Researcher: The target is a bacterial ACT domain-containing protein, with this sequence: MATELRVVLEDRPGTLARLGGVLGDARVNIEAIQGMSREGKSVIHFVPNDPDKAAAALRAAGIAHDTREVLVVRLLDEPGTLGDVALVMANAGINIDSVYVTTRGHVVLGVDDVTGAVQVAGGMAVLTFD

The starting design is a 90-residue minibinder: SLSKKERELLQKYVRMVRKDMEKVAKNAPPGMTKKELADELDEAFIKLFIAFIAESKRLAKEGKIKKKDIPMLYILLNQNYKKILEELLS

How does it sit on the target?

Modeller: All structures and binding outcomes here are computed, and none has been tested experimentally. The binder uses its second and third helices. On helix 2, Glu43 forms a salt bridge with target Arg74, while Phe45, Ile46, Lys47, Phe49, Ile50 and Ile53 cover a largely nonpolar surface made of target Leu76, Val88, Gly123 and Met124. On helix 3, Tyr74 lies against target Val88 and Val120 and hydrogen-bonds to Asn91. Binder Pro71 meets target Ala92, and binder Ile75, Asn78 and Tyr81 follow the target's stretch from Gln119 to Gly123.

Researcher: Does A54R turn this into a better or a worse binder?

Modeller: A far better binder, by prediction. Ala54, on binder helix 2, has no stable contact with the target. Arginine reaches across to form a salt bridge with target Asp84 and a hydrogen bond to the backbone of Pro79. Binder Ile53 also gains contact with target Asp84, and binder Lys57 with target Leu87. A long, positive side chain appears to suit this acidic spot. This mutant becomes the template, the design on which further changes are made.

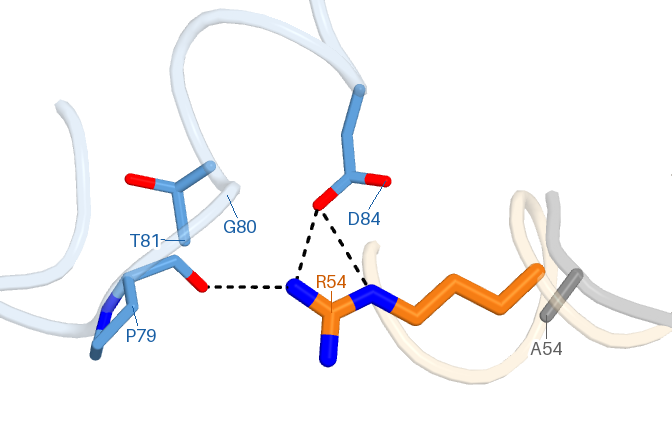
A54R beside target Pro79 and Asp84, with the old side chain in gray, the new one in orange and target residues in blue. Dashes in these pictures mark polar contacts in a single prediction; only those that persist from model to model count as bonds in the text.

Researcher: Where does the I53F mutant stand relative to the template?

Modeller: Far behind it in predicted binding. Binder Ile53, on helix 2, fits against target Asp84 and Val88, whereas the phenylalanine mutant has no reliable bound arrangement. The ring may be too bulky for the space against that target helix. Isoleucine stays.

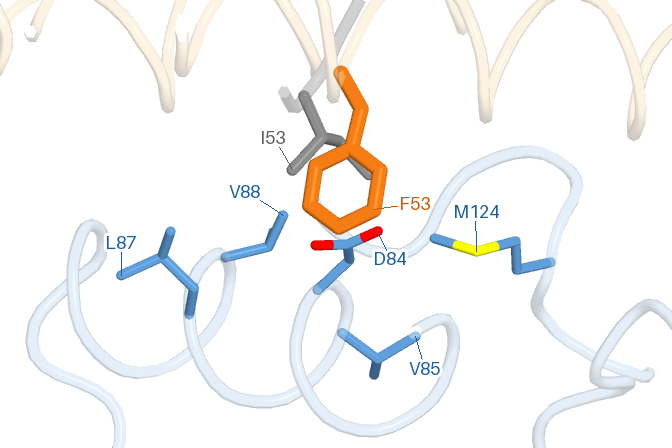
I53F with target Asp84, Leu87, Val88 and Met124.

Researcher: What is the net effect of F49D on binding?

Modeller: A large predicted loss. Phe49, on binder helix 2, rests against target Met124, and with aspartate there the binder cannot be placed with confidence. The likely cost is trading a broad hydrophobic surface for a small charged group that is hard to bury.

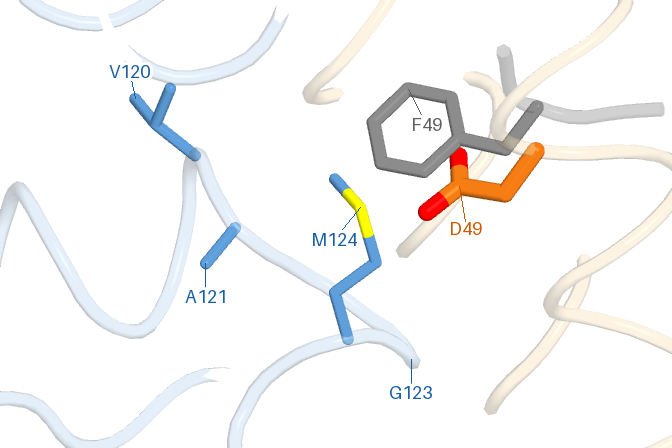
F49D with target Val120, Ala121 and Met124.

Researcher: Would I50M be worth keeping?

Modeller: No, modelled binding declines sharply. Binder Ile50, on helix 2, touches target Leu76, Thr81, Asp84 and Met124. Methionine keeps all of these except Thr81, so the contacts alone hardly explain so large a drop. Possibly the stiffer, branched isoleucine fills the site better than a flexible chain does.

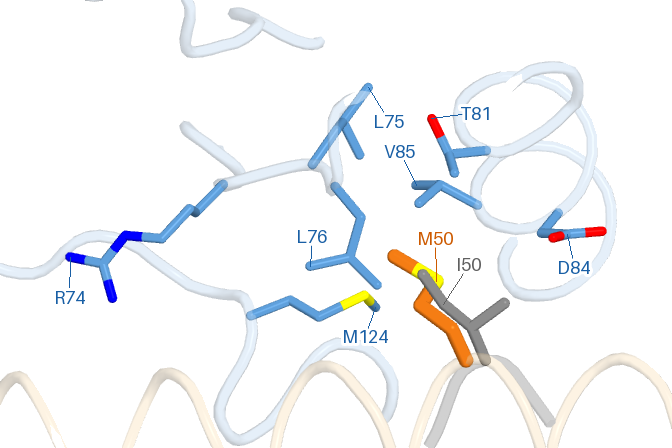
I50M among target Leu76, Thr81, Asp84 and Met124.

Researcher: Does R54Y make the association less stable?

Modeller: Yes, it is expected to be much less stable. Tyrosine still lies against target Asp84 and hydrogen-bonds to it, but the salt bridge and the bond to the target's Pro79 backbone are gone. Other contacts shift both ways: binder Lys57 leaves target Leu87, for instance, while binder Ile53 picks it up. A neutral hydrogen bond seems a poor substitute for the charge pair, and Arg54 stays.

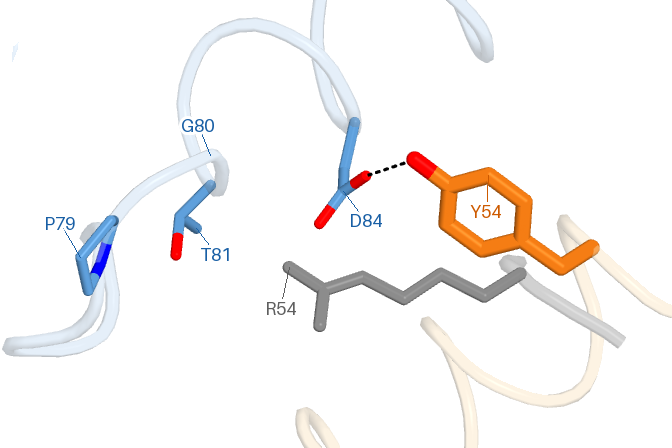
R54Y near target Pro79, Thr81 and Asp84.

Researcher: Is binding better after Y74L, or not?

Modeller: It is predicted to be far worse. Leucine at this helix 3 position keeps contact with target Val88 but has no hydroxyl to bond with target Asn91. Binder Tyr81 also loses target Gly123, and new contacts from binder Phe49 and Lys67 do not compensate. Tyrosine probably suits the site by offering both a ring for packing and a polar tip.

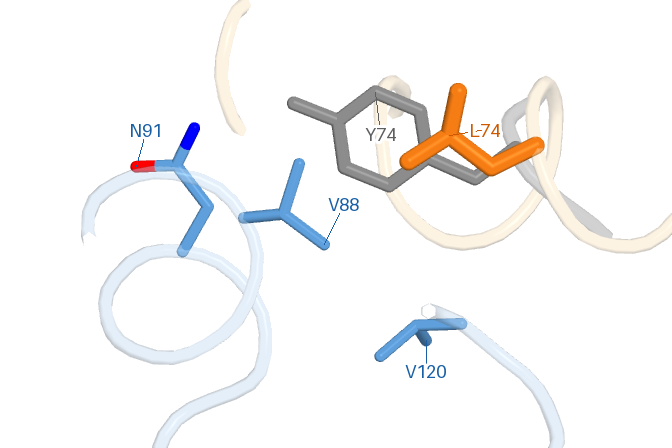
Y74L with target Val88, Asn91 and Val120.

Researcher: Does K82F give a better or a worse binder?

Modeller: A better one, as modelled. Lys82, on binder helix 3, makes no lasting contact, while phenylalanine settles onto target Gly122 and Gly123. Glycines have no side chains to cover their backbone, which plausibly gives a flat ring somewhere to lie. K82F joins A54R in the template.

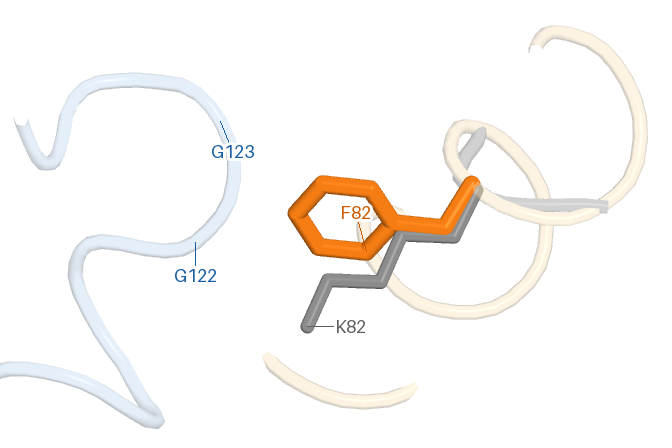
K82F beside target Gly122 and Gly123.

Researcher: Where does I53V stand against this new template?

Modeller: About level in predicted binding. Valine keeps the contacts with target Asp84 and Val88, while binder Phe49 gains target Val88 and binder Tyr74 gains target Val120. Taken with the phenylalanine result, this suggests the position takes a compact branched side chain and can spare one carbon. The template keeps Ile53.

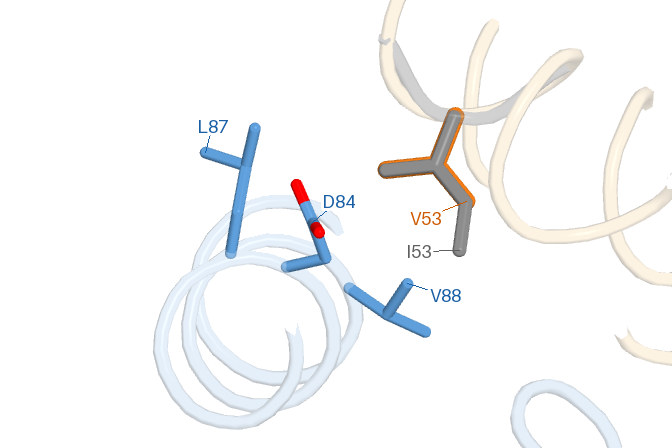
I53V with target Asp84, Leu87 and Val88.

Researcher: What is the net effect when the template takes I75E?

Modeller: A net loss in computed binding. Binder Ile75, on helix 3, touches target Gln119 and Val120, and glutamate retains only Gln119. A carboxylate is presumably a poor partner for the nonpolar valine, so the change is not carried forward.

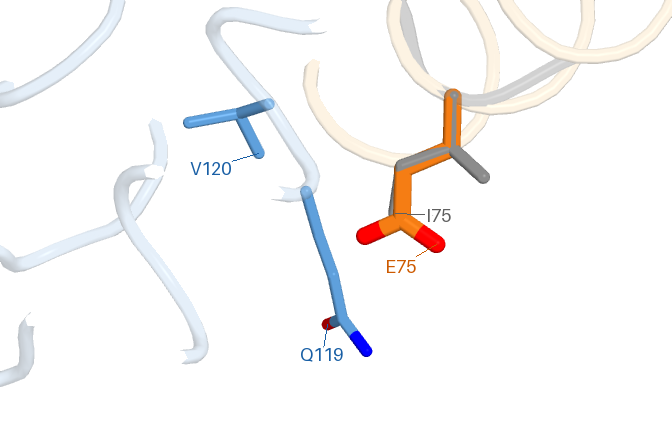
I75E beside target Gln119 and Val120.

Researcher: If R54K were adopted, would it be worth keeping?

Modeller: No, predicted binding declines. In the current template, binder Arg54 forms salt bridges with both Glu78 and Asp84 of the target. Lysine only grazes Asp84, and binder Ile53 loses its contact with that residue too. Positive charge alone seems insufficient: arginine's longer reach and broad guanidinium group may be what lets it engage both acids.

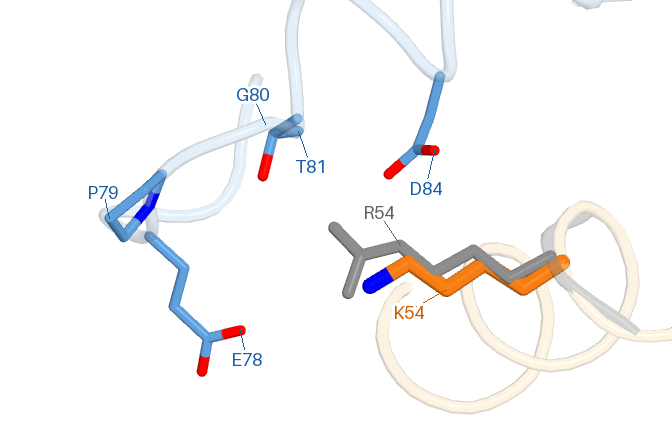
R54K near target Glu78, Pro79 and Asp84.

Researcher: Does F49L destabilize the complex?

Modeller: Yes, severely, according to the prediction. Binder Phe49 sits against target Met124, and the leucine mutant yields no trustworthy placement on the target. Since leucine and aspartate both fare badly, being hydrophobic is apparently not enough, and the ring's size or flat shape may matter.

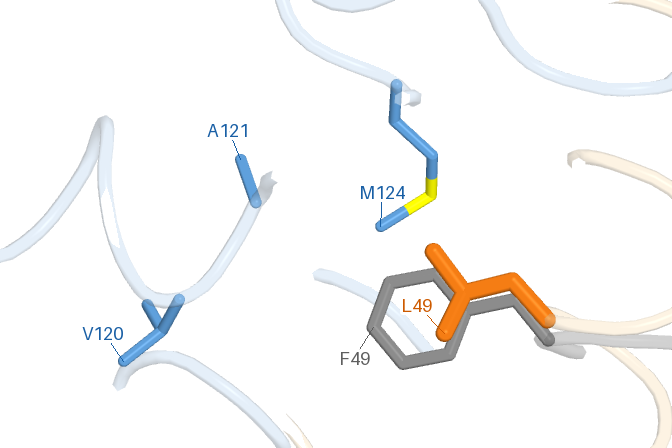
F49L with target Val120, Ala121 and Met124.

Researcher: Is binding any better after R54N?

Modeller: No, it is expected to be far worse. Binder Arg54 pairs with target Glu78 and Asp84, but no dependable complex emerges with asparagine. Being short and neutral, it probably cannot replace either salt bridge. That fits a need for both reach and charge, a combination that alanine, tyrosine and lysine also supply less well than arginine.

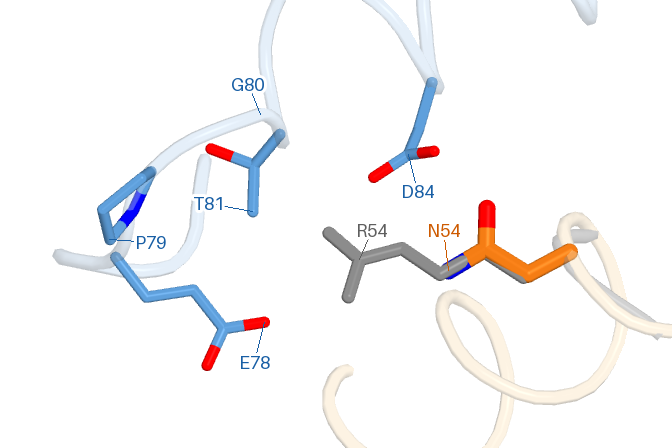
R54N laid onto the template's pose, with target Glu78, Pro79 and Asp84.

Researcher: With Phe82 in the template, does Y74L make a better or a worse binder?

Modeller: A far worse one again, by prediction. The template's Tyr74 contacts target Val88 and hydrogen-bonds to target Asn91, and this time the leucine mutant's position on the target is uncertain altogether. The added ring at binder position 82 does not appear to make the tyrosine dispensable.

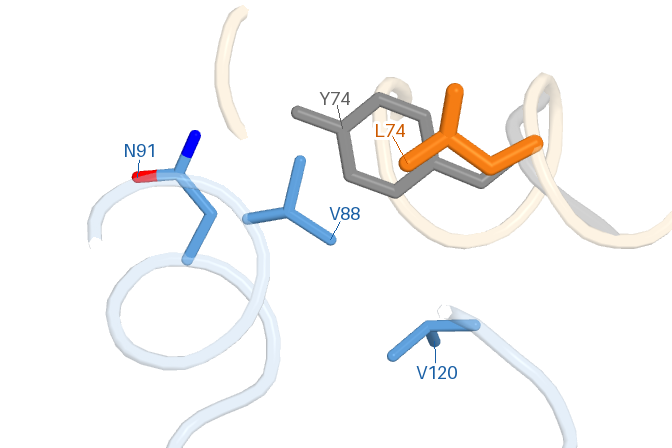
Y74L shown with target Val88, Asn91 and Val120.

Researcher: Where does the D42Q mutant stand relative to the template?

Modeller: Ahead of it in predicted binding. Asp42, on binder helix 2, forms a salt bridge with target Arg74. Glutamine hydrogen-bonds to that arginine instead and also reaches the target backbone at Gly123 and Ala125. Target Arg74 gains a salt bridge with binder Glu43 and a hydrogen bond to the backbone of binder Asp39. Binder Phe49 picks up target Ala121, although binder Ile50 and Asn78 lose their packing against target Met124 and Gly122, respectively. The longer amide seems to add backbone bonds while a neighbour takes over the charge pairing. D42Q enters the template.

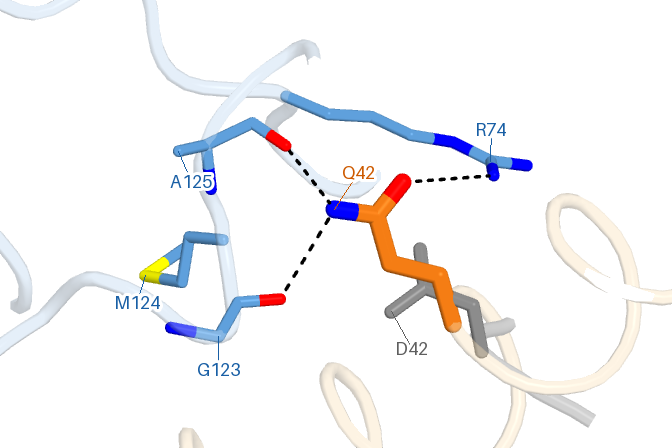
D42Q with target Arg74, Gly123 and Ala125.

Researcher: What is the net effect of Y74K?

Modeller: A large loss in modelled binding. Binder Tyr74 lies against target Val88 and Val120 while bonding to Asn91, and the lysine mutant has no convincing docked arrangement. Lysine can donate hydrogen bonds, but it would bring a charge next to the valines and, like leucine, lacks the ring this site seems to need. Tyrosine stays.

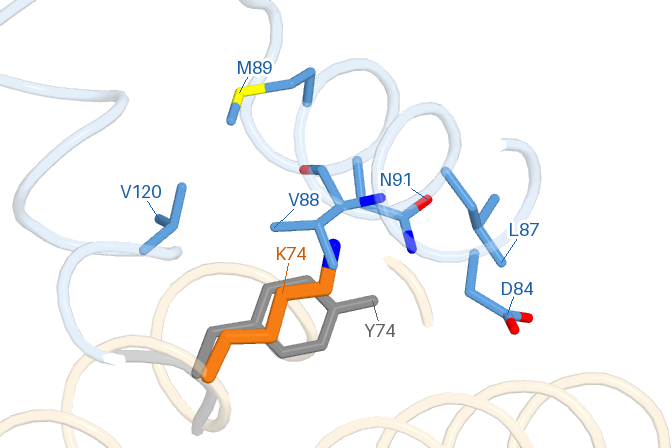
Y74K laid onto the template's pose, with target Val88, Asn91 and Val120.

Researcher: Would I46V be worth keeping?

Modeller: Not especially; predicted binding barely changes. Binder Ile46, on helix 2, touches target Arg74, Leu76 and Met124. Valine gives up Arg74 but holds the hydrophobic partners, which suggests that they matter more at this position. The template keeps Ile46.

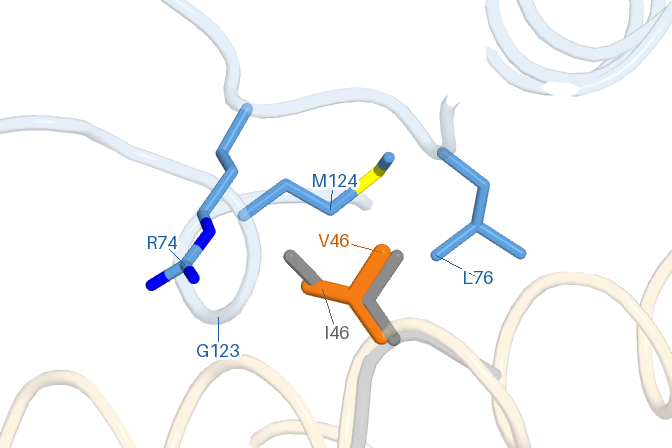
I46V with target Arg74, Leu76 and Met124.

Researcher: Which design is best overall?

Modeller: The one carrying A54R+K82F+D42Q. It is predicted to bind far better than the starting design, and its interface is modelled with confidence. Its sequence is: SLSKKERELLQKYVRMVRKDMEKVAKNAPPGMTKKELADELQEAFIKLFIAFIRESKRLAKEGKIKKKDIPMLYILLNQNYFKILEELLS

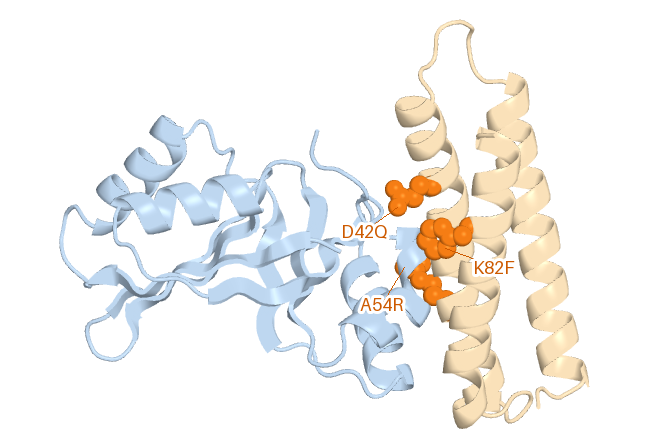
The whole final complex, with the target in pale blue, the binder in pale orange and the side chains changed by A54R+K82F+D42Q as orange spheres.

Researcher: What does this target want from a binder?

Modeller: The predictions favor a closely fitted hydrophobic centre with specific polar contacts around it. On binder helix 2, that means an aromatic Phe49 against target Met124 and a branched Ile50 against target Leu76 and Thr81, with either isoleucine or valine at positions 46 and 53. On helix 3, they favor Tyr74 for both packing on target Val88 and bonding to Asn91, a nonpolar Ile75 beside target Val120, and the ring of Phe82 over target Gly122 and Gly123. Around this centre, binder Arg54 pairs with target Glu78 and Asp84, and binder Gln42 hydrogen-bonds to target Arg74 and the nearby backbone.

They disfavor the charged replacements tried at binder positions 49, 74 and 75, a bulky ring at 53, and short or neutral side chains at 54. Even conservative-looking changes deserve caution: R54K, I50M and F49L each preserve charge or hydrophobic character, yet all lower predicted binding, so reach and shape appear to count alongside chemical class.